# Substitutions in a nanobody directed at a GGDEF domain-containing protein

The target was a GGDEF domain-containing protein from Pseudomonadota: RELARSRRLGSPMCLALLDLDNFKALNDRVGHAGGDAALVHLAQVTREVMRPQDLLARYGGEEFVLVLPDTTVDSGVAAMTRLQRELTTRFFLQGTEKVLITFSAGVAQMQDTESSTDAIIRADKAMYLAKRS

The starting nanobody, numbered sequentially like the target, was: EVQLVESGGGLVQPGGSLRLSCAASGSTFGVISMAWYRQAPGKGRELVAGITIVGRTNYADSVKGRFTISRDNAKNTLYLQMNSLRPEDTAVYYCAFLKLDVYRLRTTDYWGQGTLVTVSS

The two are predicted to dock like this:
């Protein structure tokens, strides 16, 4: 209700999609248990960096969706950049191996007349382009 | 509220094929991801295949090349084409839809009741 009122009053909201880089290669190197640990690690670091009002959910096999209320597209991109930097300074252990992971992200600011699914489609396109670069 | 009903399960010989369907009723507004899971006796539920709202698919390694997930948006129906079936594919298969509600800042997983697939000679 408060979020719906904020949107009606023009408060910005961003959606972001994250996809763990090189997940197949990681599974091949450290096994499926290591890949599962990488997903848990990404989720844990993300929750530590995010605000209490932000929502994180698993979108696909190696993909996550974030909802960032009261966030412009520029602020959302900055948040993903900060998350990436934080993630690259935190390893997790799989056996004796220190593992670092990265992700690719796409950010879309919700438009007033747009559904969440339309915004997800735009964020997905941005994430796909980021993966190609 | 989304309601999911799976169909198409049954008994099939090794090497055979089955096509599972998952019919969705109710409002699918906000559904961003759909998937098939399976649960064999005495084991946990595992992801078999997923498809996102943009059509990107993912598969468990054990089924790649044999199973194909697809959807028909007009019919609100999710499919799983299963070819070259093996005894280890025997399980109850569940469809699941992930719905995102940005107004309430939550996700909801909807699950069907499951359809049994038995692969045996």
């Amino acid at each position: 209700r408060e979020l719906a009122r904020s949107r009606r009053l023009g408060s910005p909201m961003c959606l972001a999609l994250l996809d763990l880089d090189n997940f197949k290669a990681l599974n091949d190197r450290v096994g499926h248990a290591g890949g599962d640990a990488a997903l848990v690690h990404l989720a844990q670091v993300t929750r530590e960096v995010m605000r209490p009002q932000d929502l994180l959910a698993r979108y696909g096999g190696e993909e996550f969706v974030l909802v960032l209320p009261d966030t412009t597209v520029d602020s959302g991109v900055a948040a993903m950049t900060r998350l990436q930097r934080e993630l690259t300074t935190r390893f997790f252990l799989q056996g004796t191996e220190k593992v670092l992971i990265t992700f690719s992200a796409g950010v879309a600011q919700m438009q007033d007349t747009e559904s969440s699914t339309d915004a997800i489609i735009r964020a997905d396109k941005a994430m796909y382009l980021a993966k190609r670069s | 509220e989304v309601q999911l009903v799976e169909s198409g399960g049954g008994l099939v010989q090794p090497g055979g094929s089955l096509r599972l369907s998952c019919a969705a009723s109710g409002s699918t507004f906000g559904v961003i991801s759909m998937a098939w899971y399976r649960q064999a006796p005495g084991k946990g539920r595992e992801l078999v295949a997923g498809i996102t709202i943009v059509g990107r698919t993912n598969y468990a390694d054990s089924v790649k090349g044999r199973f194909t997930i697809s959807r028909d948006n007009a019919k609100n129906t999710l499919y799983l084409q299963m070819n070259s079936l093996r005894p280890e594919d025997t399980a109850v298969y569940y469809c699941a839809f992930l719905k995102l509600d940005v107004y309430r800042l939550r996700t909801t997983d909807y699950w069907g009741q499951g359809t049994l697939v038995t692969v045996s000679s």

All structures and outcomes described here were computed, and none was measured.

## N58L + T107W

In the starting nanobody, the first working design, N58 in CDR2 grazed target G61, and T107 in CDR3 rested against target L55 and A57. N58L + T107W was strongly disfavored by the calculation. No reliable pose emerged. Tryptophan may have been too bulky, although either substitution could have been responsible.

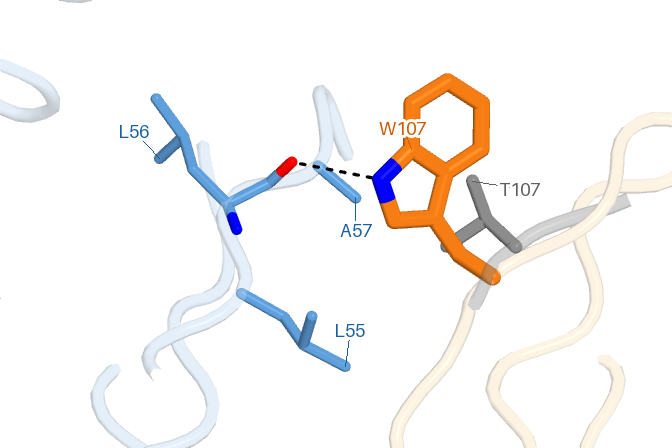
T107W is shown with the old side chain in gray, the new one in orange, and target L55, L56 and A57 in blue. Each close-up shows one of several predicted models, with close polar atoms joined by dashes; the text follows the consensus of the predictions, so the two can differ.

## I32L + R104Y

This variant replaced I32 in CDR1, which lay against target Y59 and I120, and R104 in CDR3, which brushed target L3. Predicted affinity was essentially unchanged, and the starting design was retained. Leucine, an isomer of isoleucine, kept both partners. New backbone hydrogen bonds from CDR3 to target R5 and R7 brought no evident benefit.

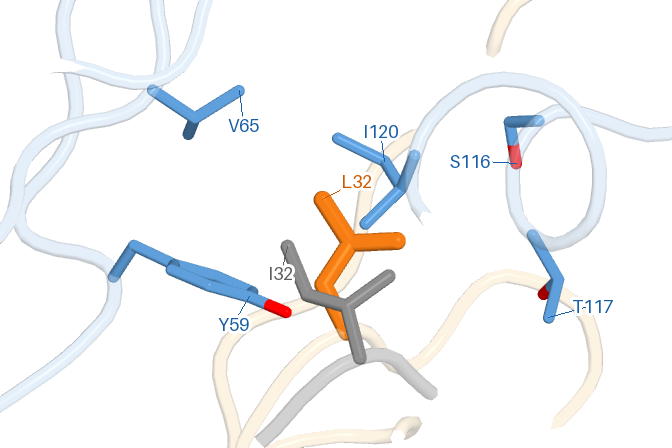
I32L is shown among target Y59, V65, S116, T117 and I120.

## V31I + T107V

V31I enlarged a CDR1 residue in marginal contact with target T117, while T107V removed a hydroxyl beside target L55 and A57. Computed binding went up, and this became the working design. Binder I31 remained peripheral, and V107 contacted target L55. Elsewhere, binder L100 reached target L15, and framework D61 hydrogen-bonded to target H32. Valine may suit its nonpolar surroundings better than threonine, but its effect was not isolated.

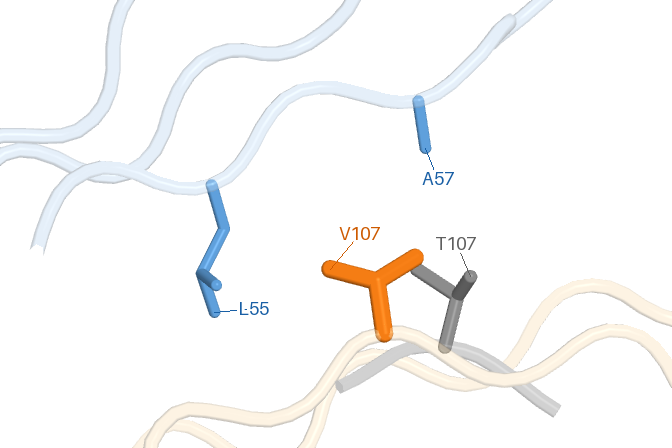
T107V is shown beside target L55 and A57.

## I31L + Y103L

Leucine replaced binder I31 and Y103 (CDR3), which only skimmed target T117 and S6, respectively. The modelled interaction got weaker, and the pair was dropped. Binder L103 made a backbone hydrogen bond with target R7, while binder N58 lost contact with target G61. These small shifts offered no clear explanation.

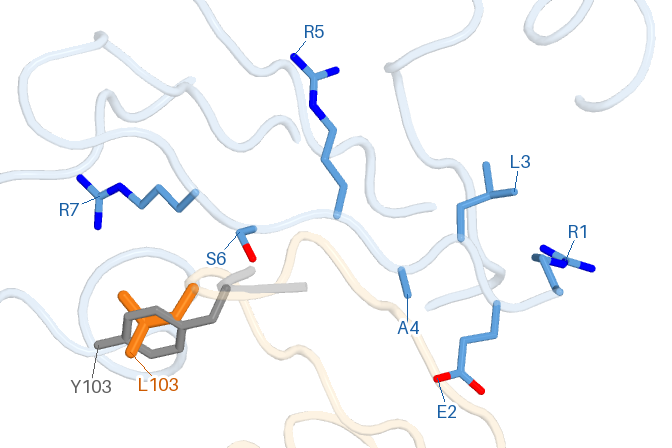
Y103L is shown alongside target residues R1 through R7.

## Y103R + D109T

These substitutions made CDR3 more positive, replacing Y103, in glancing contact with target S6, and D109, which had no consistent partner. Computed binding stayed about level, so neither was kept. Binder R103 bonded to target R7 through the backbone, which requires no particular side chain, and T109 found no partner.

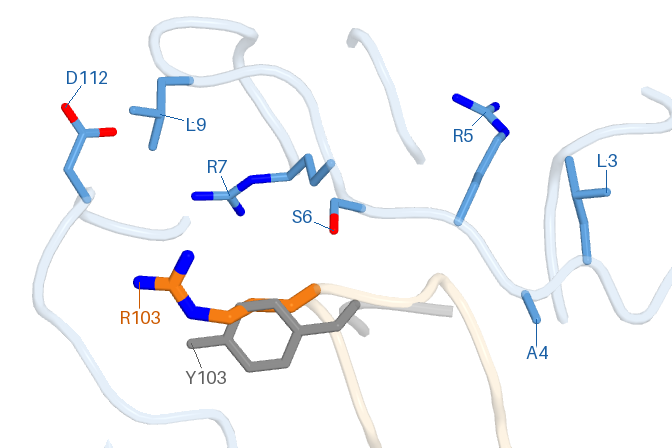
Y103R is shown with target L3 through R7, L9 and D112.

## V54R + L98S

Two hydrophobic binder residues became polar: V54 in CDR2, which touched target I121 and D124, and L98 in CDR3, which touched target A57. Predicted affinity decreased sharply, and the working design stood. The variant could not be placed confidently. Arginine might have been too large despite the nearby acid, or serine too small.

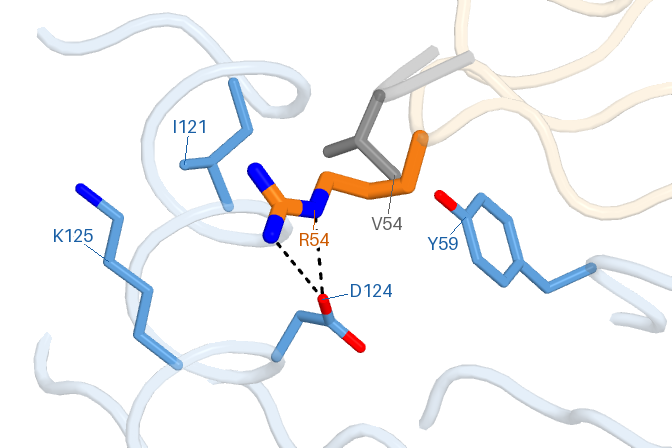
V54R is shown near target Y59, I121, D124 and K125.

## N58K + D101Q

Lysine replaced binder N58, which lay against target G61, and glutamine replaced D101, a CDR3 residue without a steady partner. The calculation disfavored the pair, and it was set aside. Binder K58 formed a salt bridge with target E62, while Q101 stayed unengaged. The contacts did not explain the decline, though exposed salt bridges often barely repay the cost of shedding water.

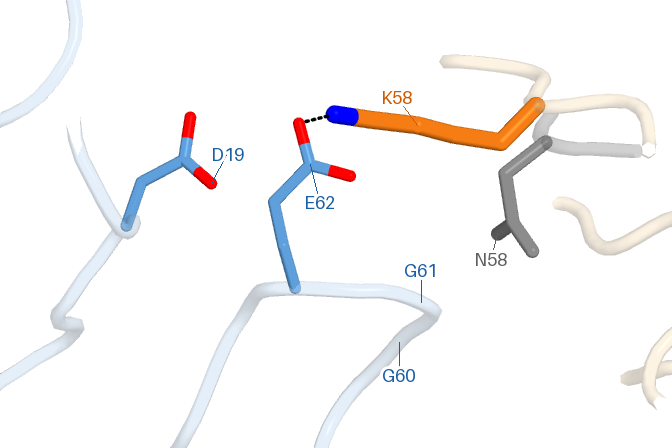
N58K is shown with target D19, G60, G61 and E62.

## L100F + V102L

Both substitutions enlarged CDR3 side chains. Binder L100 had touched target L15, S116 and I120, and binder V102 had touched target M13, L15 and S116. Computed binding went down steeply, and neither was retained. The phenylalanine added target V67 and the leucine reached target M110 and S115, but binder V107 lost target L55. The extra bulk may have displaced the loop.

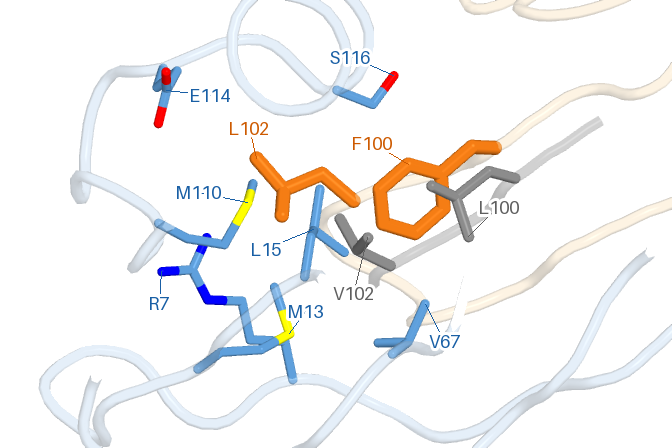
V102L and L100F are shown amid target residues including M13, L15, V67, M110 and S116.

## L100W + L105Y

Aromatic residues replaced binder L100, against target L15, S116 and I120, and binder L105, against target P69. The modelled interaction became much weaker, so the leucines stayed. Both rings touched a broad stretch of the target, including V67, yet binder V54 lost target D124 and binder D61 lost target H32. Accommodating the rings may have shifted the whole nanobody.

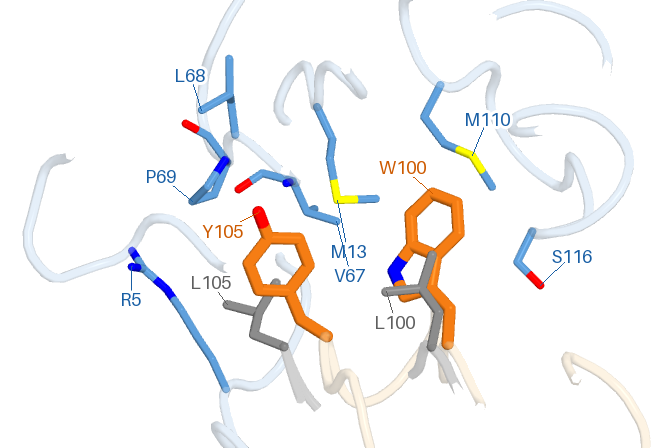
L105Y and L100W are shown with target residues including R5, M13, V67, P69 and M110.

## L98K + R104G

Within CDR3, lysine replaced L98, which contacted target A57, and glycine replaced R104, which grazed target S6. Predicted affinity increased, and both entered the working design. Binder K98 lay against target R58, an unlikely source of charge attraction, and G104 had no steady partner. Binder Y103 gained target M13 and M110, and binder L105 gained target V67, although binder S33 and L100 lost some packing. Glycine's flexibility may have let the loop resettle, but the two effects were not separated.

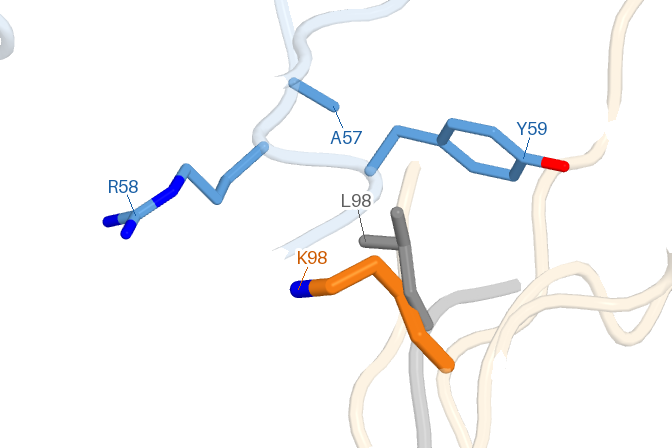
L98K is shown beside target A57, R58 and Y59.

## I32M + R56N

This variant altered binder I32, against target Y59 and I120, and R56 in CDR2, which formed salt bridges with target E63 and D124. It was heavily disfavored by the calculation and discarded. No dependable pose was found. Asparagine, short and neutral, probably could not replace arginine between the two acids, though methionine may also have contributed.

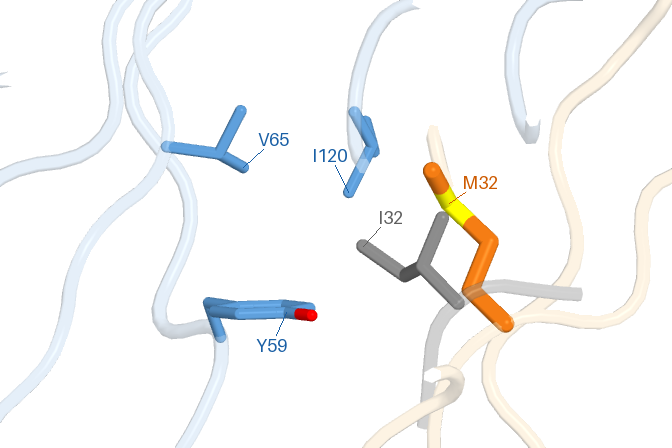
I32M is shown near target Y59, V65 and I120, with the variant overlaid on the earlier design's pose.

## S33L + L100Y

Leucine replaced S33 in CDR1, which hydrogen-bonded to the backbone of target Y59, and tyrosine replaced binder L100, now against target V67. Computed binding went far down, leaving the working design unchanged. The model gave no trustworthy placement. Plausible causes were the loss of serine's hydroxyl and, again, a ring at binder position 100.

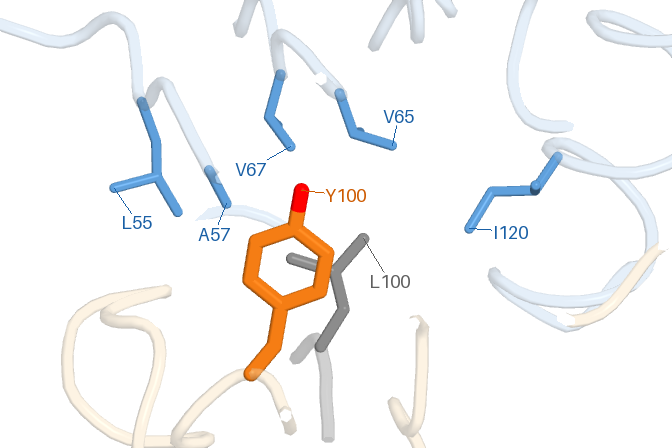
L100Y is shown among target L55, A57, V65, V67 and I120.

## R56Q + N58D

Both substitutions fell in CDR2, where R56 paired with target E63 and D124 and N58 touched target G61. A large decrease in predicted affinity ruled the variant out. Its pose was uncertain, but removing a positive charge and adding a negative one probably suited this acidic surface poorly.

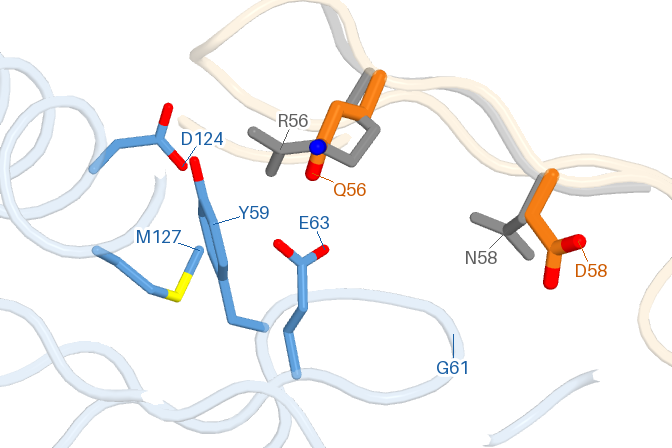
R56Q and N58D are superimposed on the earlier design's pose, near target Y59, G61, E63, D124 and M127.

## R56T + Y103M

Threonine replaced binder R56, the partner of target E63 and D124, and methionine replaced binder Y103, against target M13 and M110. The modelled interaction got far weaker, and the variant was rejected. No convincing complex formed. Loss of the arginine's salt bridges was again the likeliest cause, with methionine's role unresolved.

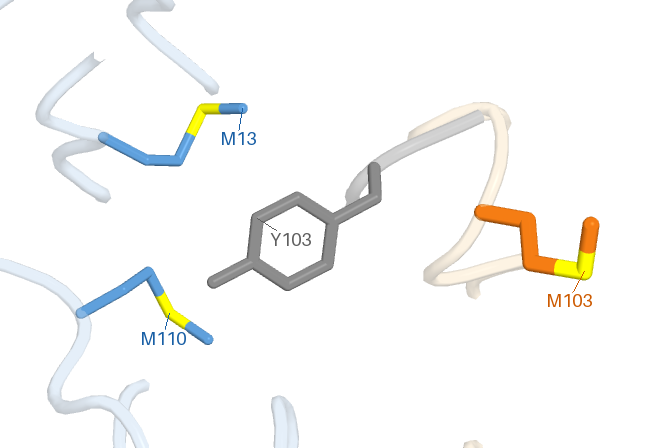
Y103M is shown beside target M13 and M110, with the variant placed on the earlier design's pose.

## F29N + Y103R

F29N removed a CDR1 ring that touched target S115, and Y103R replaced the binder ring against target M13 and M110. The calculation favored this variant, which became the working design. Binder N29 had no steady contact. Binder R103 kept target M110 and hydrogen-bonded to the backbone of target Q111, D112 and E114. Binder L100 also regained target I120, and binder V102 gained a backbone hydrogen bond to target S116.

Y103R had brought no gain alongside D109T. The intervening CDR3 substitutions may have positioned arginine to donate hydrogen bonds to this target loop, although F29N could also have helped.

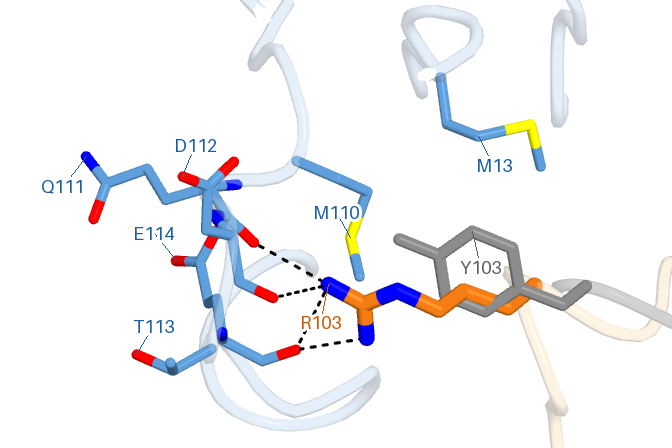
Y103R is shown with target M13 and M110 through E114.

## L100F + R106I

In CDR3, phenylalanine replaced L100, against target V67 and I120, and isoleucine replaced R106, which brushed target L55. Predicted affinity decreased, and neither was adopted. The ring added target L55 and V65, while the isoleucine remained marginal. The contacts did not reveal why, but every variant with an aromatic residue at binder position 100 had lost ground.

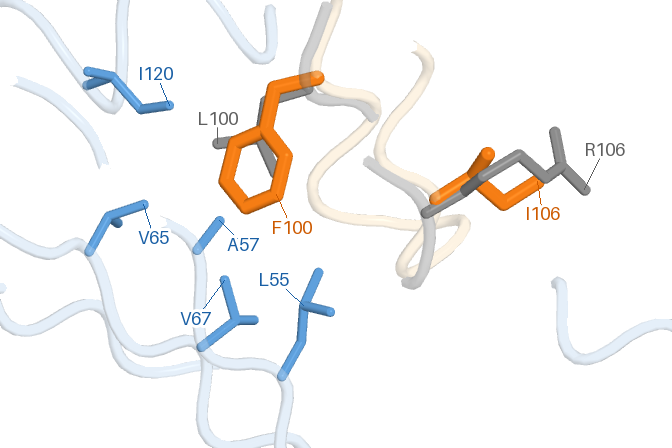
L100F and R106I are shown with target L55, A57, V65, V67 and I120.

## T52V + R56I

Nonpolar residues replaced two in CDR2: T52, against target Y59, and R56, paired with target E63 and D124. Computed binding went down drastically, and the working design was kept. No pose could be assigned with confidence. Isoleucine presumably left the acids without their partner, and valine's effect could not be distinguished.

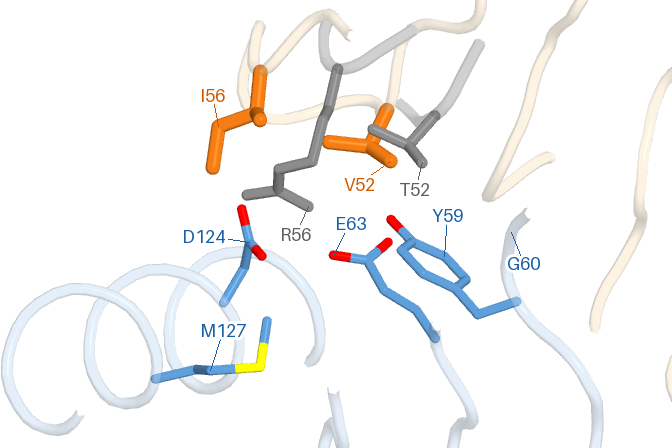
R56I and T52V are overlaid on the earlier design's pose, near target Y59, G60, E63, D124 and M127.

## The resulting design and the target's preferences

The best design combined V31I + T107V, L98K + R104G and F29N + Y103R: EVQLVESGGGLVQPGGSLRLSCAASGSTNGIISMAWYRQAPGKGRELVAGITIVGRTNYADSVKGRFTISRDNAKNTLYLQMNSLRPEDTAVYYCAFKKLDVRGLRVTDYWGQGTLVTVSS

The calculation favored it greatly over the starting nanobody, and its interface was predicted with confidence.

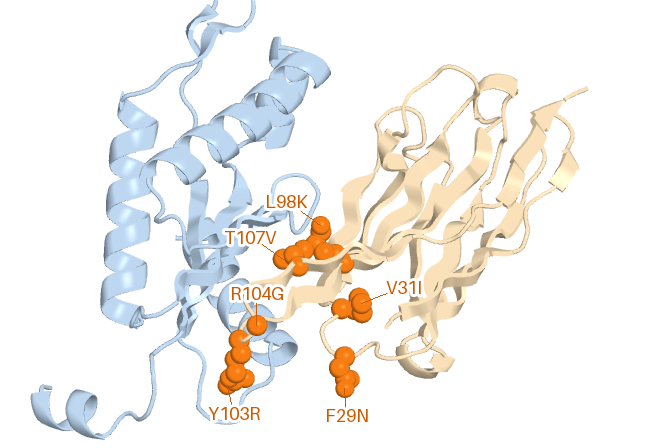
The final complex is shown with the target in pale blue, the binder in pale orange, and side chains that differ from the start as orange spheres.

The predictions favored an arginine at binder position 56 to bridge target E63 and D124. Every variant lacking it fared far worse, although each carried a second substitution. Around target Y59, the best design retained a hydrophobic I32, a compact T52 and a small, hydrogen-bonding S33.

In CDR3, the predictions favored moderately sized aliphatic residues, L100, V102, L105 and V107, against the hydrophobic target surface that includes L15, L55, V67 and I120. Arginine at binder position 103 suited the backbone of the target loop from Q111 to E114, in a design that also carried N29, K98 and G104.

The changes to avoid, by these predictions, were removing binder R56, placing an aromatic ring at binder position 100 and, less certainly, enlarging the other aliphatic CDR3 residues or replacing binder N58. Extra contacts alone were a poor guide to predicted affinity, especially when established ones were lost elsewhere.